The target is a Dialister protein annotated as containing the C-terminal domain of a type II mannose-6-phosphate isomerase, and the sequence used here may be a single domain of it. The binding site is a stretch of β-strands and their neighboring loops, and the binder is a 123-residue nanobody.

Target sequence: MLNEIVHKPWGRYIILYRGLNYKMKLIEINPGAKLSLQLHAYRSEHWIITGGIALCTLGNKSMIFRKGESLDIPVGVKHRLENIGNSLLCVIEEQRGKYIEEDDITRLDDIYGRIKDK

Starting nanobody: QVQLVETGGGLVQAGGSLRLSCAASGSTSSIYAMGWFRQAPGKEREFVATIFIESGPPYYADSVKGRFTISRDNGKNMVYLQMHSLKPEDTAIYYCAAHVSSNAEYFFVFNYWGQGTQVTVSS

Computed backbone of the complex, before any changes:
Amino acid sequence: MLNEIVHKPWGRYIILYRGLNYKMKLIEINPGAKLSLQLHAYRSEHWIITGGIALCTLGNKSMIFRKGESLDIPVGVKHRLENIGNSLLCVIEEQRGKYIEEDDITRLDDIYGRIKDK
Amino acid sequence: QVQLVETGGGLVQAGGSLRLSCAASGSTSSIYAMGWFRQAPGKEREFVATIFIESGPPYYADSVKGRFTISRDNGKNMVYLQMHSLKPEDTAIYYCAAHVSSNAEYFFVFNYWGQGTQVTVSS
């Protein structure tokens, strides 16, 4: 079975599973890269670090997570993954909710220029 | 209870250097990591560097690698940020932060923060 691979400025993700109200991704983040600060209106997420070292933002909290550590991301809470290490950062992301689509992303800070057309 | 106080901020020309210091006081035996964050006007706070009290390498944001060095003073609960080759983009309030252990935590959370020190880099 071939998995969908999506390339991004910060790395890539691979869709591992799609189900009813559920999606699971493997996220791979290049050394020194970070995702946009973002939130979702209709889904929650769970992150499991499977390799590398992350600086994770959740609301106003800043945390360092390593292999085997995990974080719940409630609906509507701003969050970001940043690879602060020198190797690939690997994260399993579980998504849950009644609407799980890529247009449910509000970017608050994005070094790649994807924050709302202006 | 931990208190963090930053010093060493100021105005500097582009290409210049500054050294920030952070002194920790109070229940410092429970500090397991210290770090620096910064916030420019109108921007979200961003990670700069961290150092662990146990062994291990320091970690840096990509934007400061090769220019900034985090270090600590053995036995003094002091952390420093040596900044070289400063750019106007480094202009921000710099915050010292610490992970103070609690019984319920299994990861490093920066749960104590200083008041910040202003760094202004003129072009």
């Amino acid at each position: 079975m071939l998995n969908e691979i999506v390339h991004k400025p910060w790395g890539r993700y691979i869709i591992l599973y799609r189900g009813l109200n559920y999606k699971m991704k493997l996220i791979e983040i290049n050394p020194g890269a970070k995702l946009s600060l973002q939130l979702h209106a209709y889904r929650s997420e769970h992150w499991i670090i499977t390799g590398g070292i992350a600086l994770c933002t959740l609301g106003n909290k800043s945390m360092i997570f390593r292999k085997g550590e995990s974080l719940d991301i409630p609906v509507g809470v701003k969050h970001r993954l940043e690879n602060i290490g020198n190797s690939l950062l690997c994260v399993i992301e579980e998504q849950r909710g009644k609407y799980i689509e890529e247009d449910d992303i509000t970017r608050l800070d994005d070094i790649y220029g994807r924050i709302k057309d202006k | 209870q931990v208190q963090l106080v930053e010093t060493g901020g100021g105005l500097v020309q582009a290409g210049g250097s500054l050294r920030l210091s952070c002194a920790a006081s109070g229940s410092t035996s429970s500090i397991y990591a210290m770090g620096w964050f910064r916030q420019a006007p109108g921007k979200e706070r961003e990670f700069v560097a961290t150092i662990f009290i146990e062994s291990g390498p320091p970690y840096y944001a990509d934007s400061v690698k090769g220019r900034f060095t985090i270090s600590r003073d053995n036995g003094k609960n002091m952390v420093y940020l040596q900044m070289h080759s400063l750019k106007p983009e480094d202009t921000a309030i710099y915050y010292c932060a610490a992970h103070v252990s609690s019984n319920a935590e299994y990861f490093f959370v920066f749960n104590y923060w200083g008041q910040g020190t202003q760094v202004t880099v003129s072009s």

Residues are numbered sequentially along each chain, without an antibody numbering scheme. All structures and effects described here are computed from models of the interface, not measured.

At the start, the nanobody's CDR3 lies along the target strand running from Lys61 to Phe65, while its CDR2 and framework touch nearby residues, including the target's Ile53, Leu55 and Ile84. Each mutant is compared with the parent sequence, meaning the best design up to that point.

The substitution V109I, in CDR3, is predicted to be advantageous. The binder's Val109 touches only the target's Met63, whereas isoleucine also reaches Lys61. Isoleucine keeps the β-branched shape that suits a strand, and its extra carbon probably extends the nonpolar contact to the lysine's hydrocarbon stem. This mutant becomes the parent sequence.

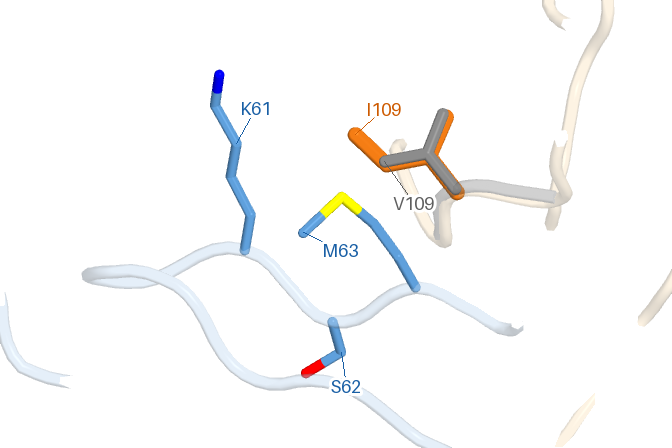
V109I beside Lys61, Ser62 and Met63, with the old side chain in gray, the new one in orange and target residues in blue. Each close-up shows one of several predicted models, with close polar atoms joined by dashes; a bond that most other predictions lack is treated as absent in the text.

With T50K in CDR2 and F107G in CDR3, computed binding goes down sharply, and the model cannot place the nanobody reliably. In the parent, Thr50 rests against the target's Ile64, and Phe107 against its Met63 and Phe65. Lysine brings a long, charged side chain to a nonpolar contact, while glycine removes a ring. This mutant alone cannot show which matters more.

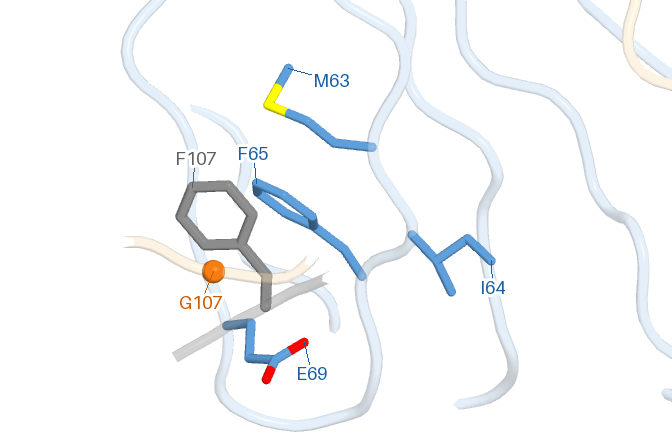
F107G overlaid on the parent's pose, near the target's Met63, Ile64, Phe65 and Glu69.

The mutant carrying Y59L, F108Y and F110L comes out far behind in the prediction, with no dependable binding geometry. The parent's Tyr59, in CDR2, covers the target's Ile53 and Ile84. Its Phe108 and Phe110 form backbone hydrogen bonds with the target's Ile64 and Ser62, respectively, with the first ring lying against Arg66 and the second against Ser62 and Ile64. Leucine is hydrophobic but lacks a ring's broad face, so lost packing is plausible, although the substitutions cannot be separated.

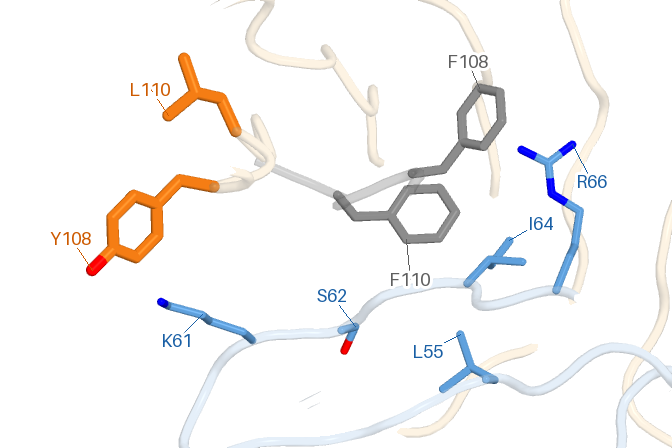
F108Y and F110L overlaid on the parent's pose, with the target's Leu55, Ser62, Ile64 and Arg66.

Combining I109E with F110D is predicted to be severely damaging, and no convincing complex emerges. The parent's Ile109 and Phe110 together cover the target strand from Lys61 to Ile64. Glutamate might in principle pair with that lysine, but carboxylates are costly to bury and are poor replacements for hydrophobic packing.

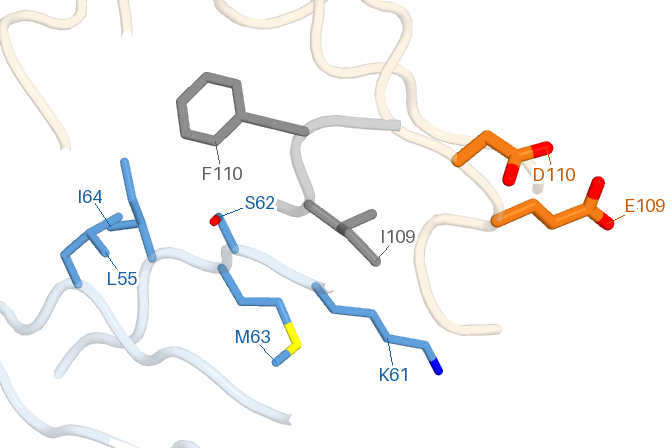
I109E and F110D overlaid on the parent's pose, along the target's Lys61, Ser62, Met63 and Ile64.

Y59P together with F107W gives a much poorer predicted binder, whose placement is uncertain. Proline removes the ring that meets the target's Ile53 and Ile84, and it restricts the backbone. Tryptophan demands more room than phenylalanine beside the target's Met63 and Phe65. Either could be responsible.

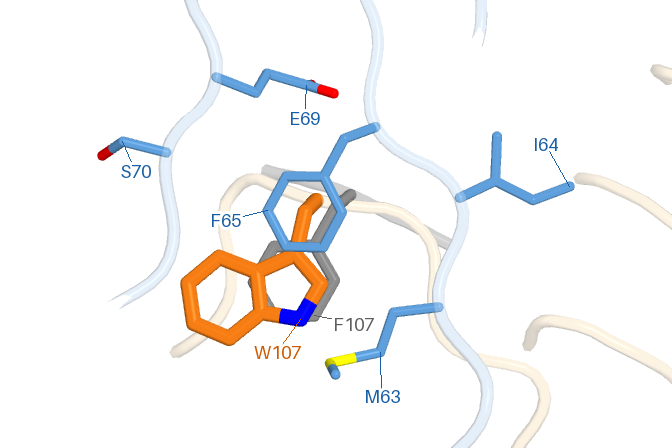
F107W near the target's Met63, Ile64, Phe65, Glu69 and Ser70.

The CDR3 pair A104E and Y106S comes out ahead in the prediction. Binder position 104 has no lasting contact with the target before or after, and position 106 only grazes the target's Glu69 as either tyrosine or serine. The contacts therefore do not explain the gain. Both substitutions enter the parent sequence.

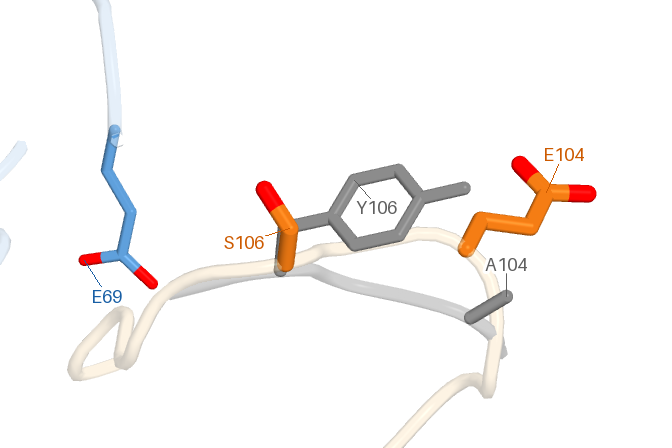
Y106S and A104E, shown with the target's Glu69.

Computed binding goes down steeply with Y59D and F110L, and the model settles on no clear arrangement. Aspartate puts a short, charged group where the binder's Tyr59 covers the target's Ile53, Ile84 and Gly85. Leucine again replaces the ring lying over the target's Ser62 and Ile64, so two separate packing sites are disturbed at once.

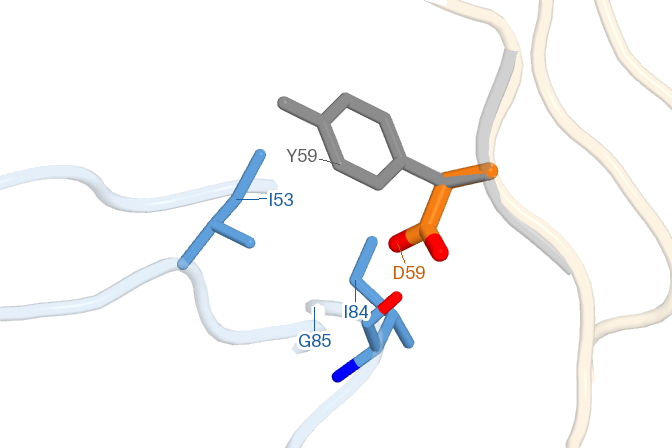
Y59D overlaid on the parent's pose, facing the target's Ile53, Ile84 and Gly85.

The mutant with P58T, F107G and F108L is a better predicted binder. Position 58, in CDR2, makes no steady contact in either form. Gly107 gives up the ring's packing on the target's Met63 and Phe65, and only brushes Ile64, Phe65 and Glu69. Leu108 keeps the backbone hydrogen bond to the target's Ile64 and packs against that residue instead of Arg66. The binder's Ser106 also gains a hydrogen bond to the backbone of the target's Ser70.

A smaller, more flexible CDR3 may settle more comfortably against the strand, though no single substitution can be credited. Since Gly107 is acceptable here, T50K becomes the likelier cause of the earlier loss. All three substitutions are carried forward.

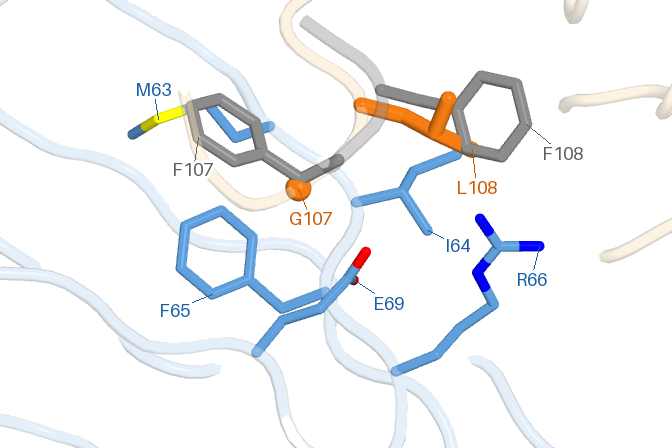
F108L and F107G beside the target's Met63, Ile64, Phe65, Arg66 and Glu69.

Pairing Y59H with F110L is predicted to be highly damaging, leaving the binding mode unresolved. Histidine keeps a ring opposite the target's Ile53, Ile84 and Gly85, but a smaller and more polar one. Every mutant containing F110L has also changed the binder's Tyr59, so the shared leucine is suspect without being proven responsible.

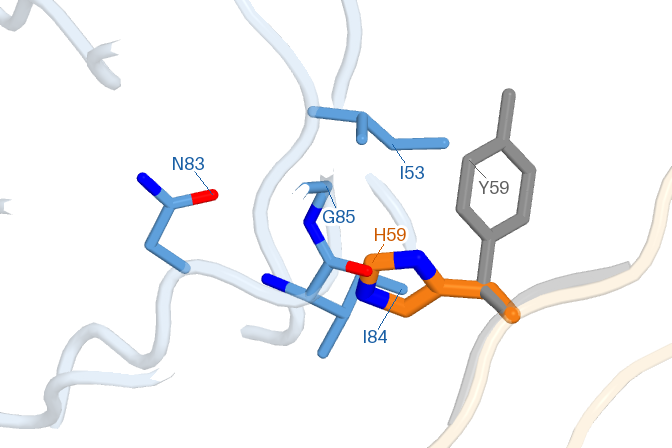
Y59H overlaid on the parent's pose, near the target's Ile53, Asn83, Ile84 and Gly85.

Introducing S106Y, L108Y and I109F yields a poorer predicted binder. Tyr106 loses the serine's hydrogen bond to the target's Ser70 and only skims Glu69. Tyr108 keeps the backbone bond to the target's Ile64 but loses the packing against it, while Phe109 touches the same Lys61 and Met63 as isoleucine does. The added bulk brings no new packing, and the lost interactions may explain the decline.

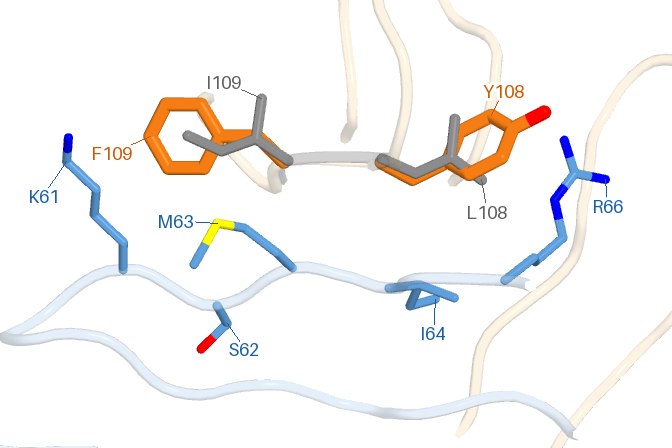
L108Y and I109F along the target strand containing Lys61, Met63, Ile64 and Arg66.

F52Y in CDR2, combined with L108F, falls far behind in the prediction and gives no trustworthy model of the complex. The parent's Phe52 and Leu108 both press on the target's Ile64. Earlier parents accommodate Phe108, which points toward the new hydroxyl at position 52, perhaps poorly suited to this nonpolar contact. The surrounding loop has since changed, however, so the inference is tentative.

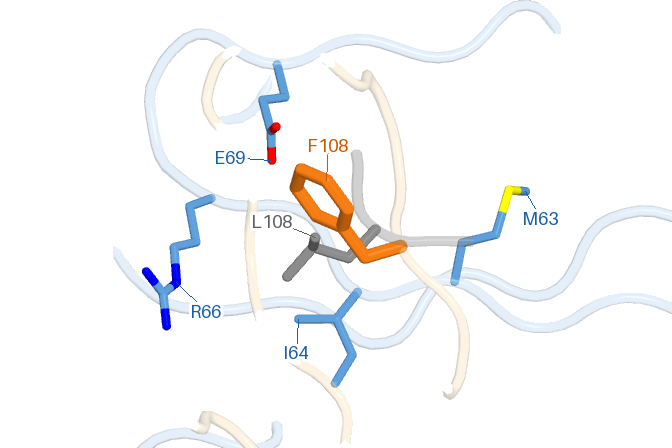
L108F near the target's Met63, Ile64, Arg66 and Glu69.

With S106R and G107A, computed binding goes down. Arg106 lies against the target's Glu69, but no salt bridge appears despite the opposite charges, and the hydrogen bond to the target's Ser70 is lost. Ala107 packs against the target's Phe65. These new contacts apparently do not make up for the lost bond or for glycine's backbone freedom.

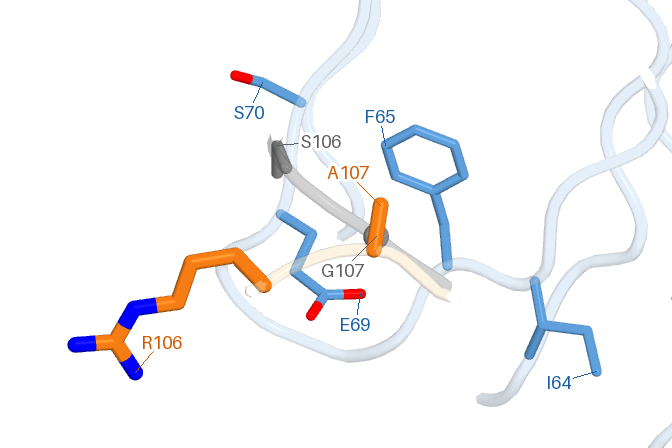
G107A and S106R with the target's Ile64, Phe65, Glu69 and Ser70.

The double arginine mutant, S106R with L108R, is a far poorer predicted binder and cannot be positioned with confidence. It removes the serine that bonds to the target's Ser70 and the leucine that packs on its Ile64. Because the preceding mutant retains a defined complex with Arg106, Arg108 is the stronger suspect, placing a positive charge beside Ile64 and near the target's own Arg66.

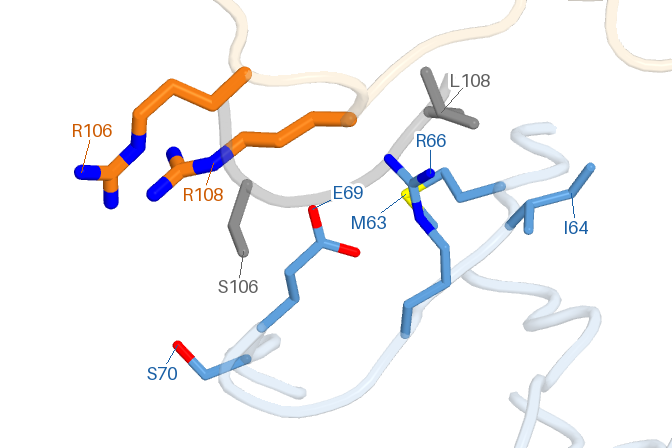
L108R and S106R overlaid on the parent's pose, near the target's Ile64, Arg66, Glu69 and Ser70.

L108I with F110Y is predicted to be strongly damaging, and the model finds no reliable fit. Both look conservative, but they alter the residues whose backbones pair with the target's Ile64 and Ser62. Isoleucine moves a branch next to the backbone, and tyrosine adds a hydroxyl to a packed ring. A close fit here may leave little room for one or both.

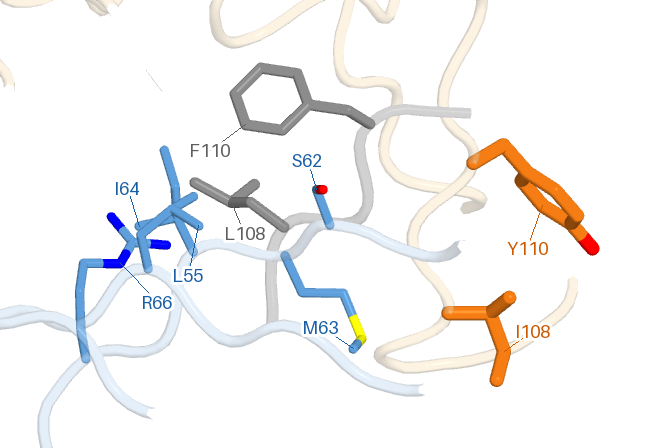
F110Y and L108I overlaid on the parent's pose, with the target's Leu55, Ser62, Ile64 and Arg66.

The CDR1 substitution M34T is predicted to be tolerated, with essentially no change. Neither methionine nor threonine makes a persistent contact with the target, consistent with a neutral result. The parent sequence keeps Met34.

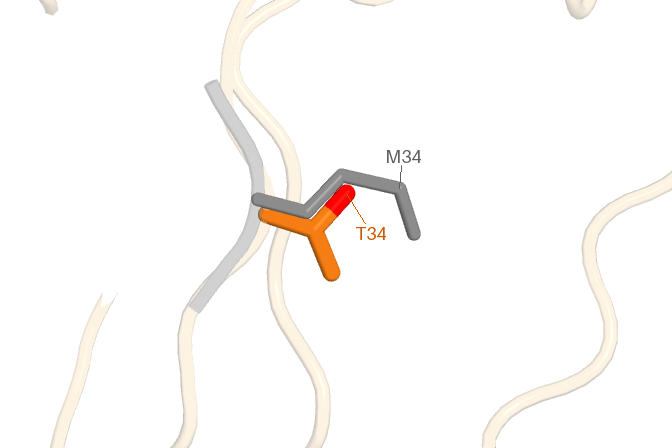
M34T, with no target residue close enough to be drawn.

Computed binding goes up with H99L and E105N, both in CDR3. Neither original residue contacts the target steadily, but Leu99 now packs on the target's Ile64 and Asn105 on its Phe65. Elsewhere in the binder, Glu104 gains a salt bridge to the target's Lys61 and Ser106 packs against its Glu69, while Thr50 loses contact with Ile64. Leucine suits the nonpolar patch, and removing a negative charge may help the loop approach the target's Glu69, although the contributions are not isolated. The pair joins the parent sequence.

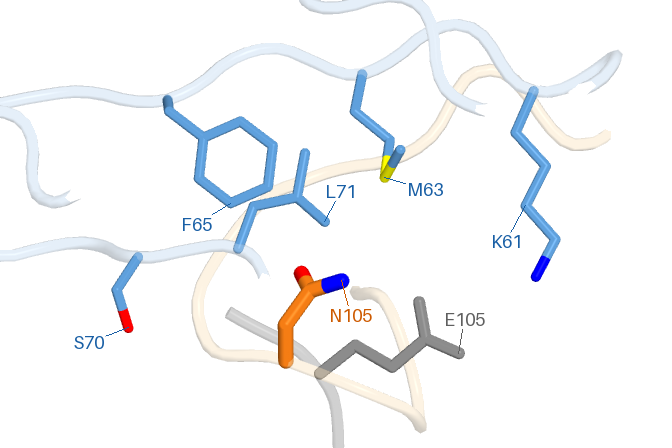
E105N with the target's Lys61, Met63, Phe65, Ser70 and Leu71.

The mutant bearing S30I and A33G comes out about level in the prediction. Both CDR1 positions lack stable target contacts before and after, so the added hydrophobic side chain has no evident partner. Neither substitution is retained.

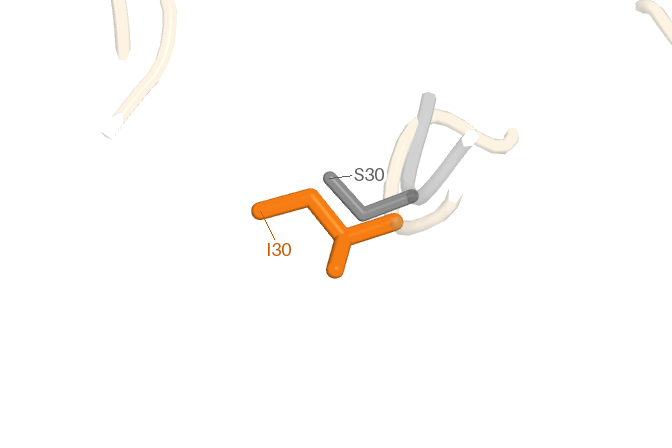
S30I, with no target residue near enough to appear.

G107L combined with I109V comes out behind in the prediction. Leu107 packs on the target's Phe65, but Val109 keeps only Met63 and no longer reaches Lys61, reversing the gain from V109I. The binder also loses the Glu104 salt bridge and the packing of Asn105 and Ser106. A side chain at position 107 may displace the neighboring loop, though the shorter valine probably contributes to the decline too.

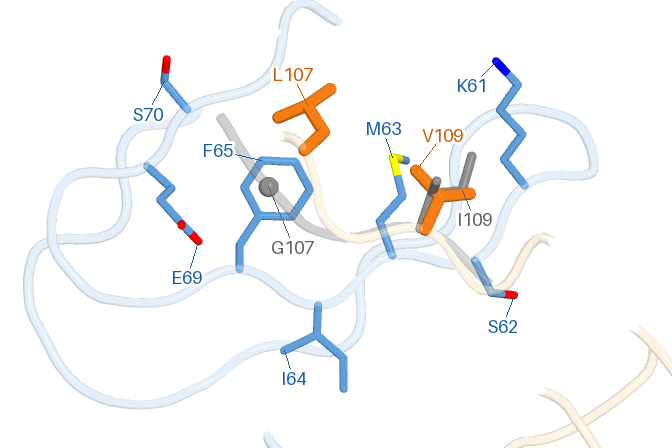
I109V and G107L beside the target's Lys61, Met63, Phe65 and Glu69.

The best design overall carries P58T, H99L, A104E, E105N, Y106S, F107G, F108L and V109I. It is a far better predicted binder than the starting nanobody, and its interface is modelled with confidence.

Final nanobody: QVQLVETGGGLVQAGGSLRLSCAASGSTSSIYAMGWFRQAPGKEREFVATIFIESGPTYYADSVKGRFTISRDNGKNMVYLQMHSLKPEDTAIYYCAALVSSNENSGLIFNYWGQGTQVTVSS

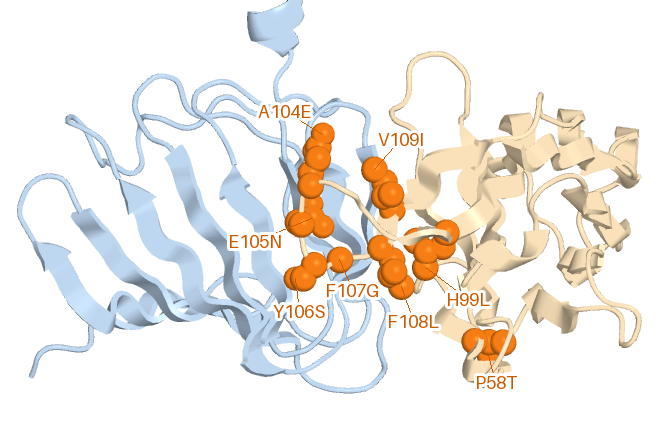
The final complex, with the target in pale blue, the binder in pale orange and side chains that differ from the start as orange spheres.

For this target, the predictions favor a CDR3 that pairs with the strand through backbone hydrogen bonds, from binder position 108 to the target's Ile64 and from position 110 to its Ser62. They favor hydrophobic side chains around Ile64, supplied by the binder's Phe52, Leu99 and Phe110, along with leucine at 108 and isoleucine at 109, which spans the target's Lys61 and Met63. Just upstream, the preferred loop has Glu104 opposite the target's Lys61, followed by the compact Asn105, Ser106 and Gly107.

The binder's Tyr59 and Phe47 cover the nonpolar patch around the target's Ile84. The framework also supplies polar contacts, untested by substitution, from Glu44 to the target's Lys78, Arg45 to its Asn60 and Ser62, and Lys65 to its Asn86. The predictions argue against charges at binder positions 50 and 108 to 110, renewed bulk at 106 and 107, and replacement of Phe52, Tyr59 or Phe110, although these warnings all rest on combined substitutions. The CDR1 changes tried offer no predicted gain.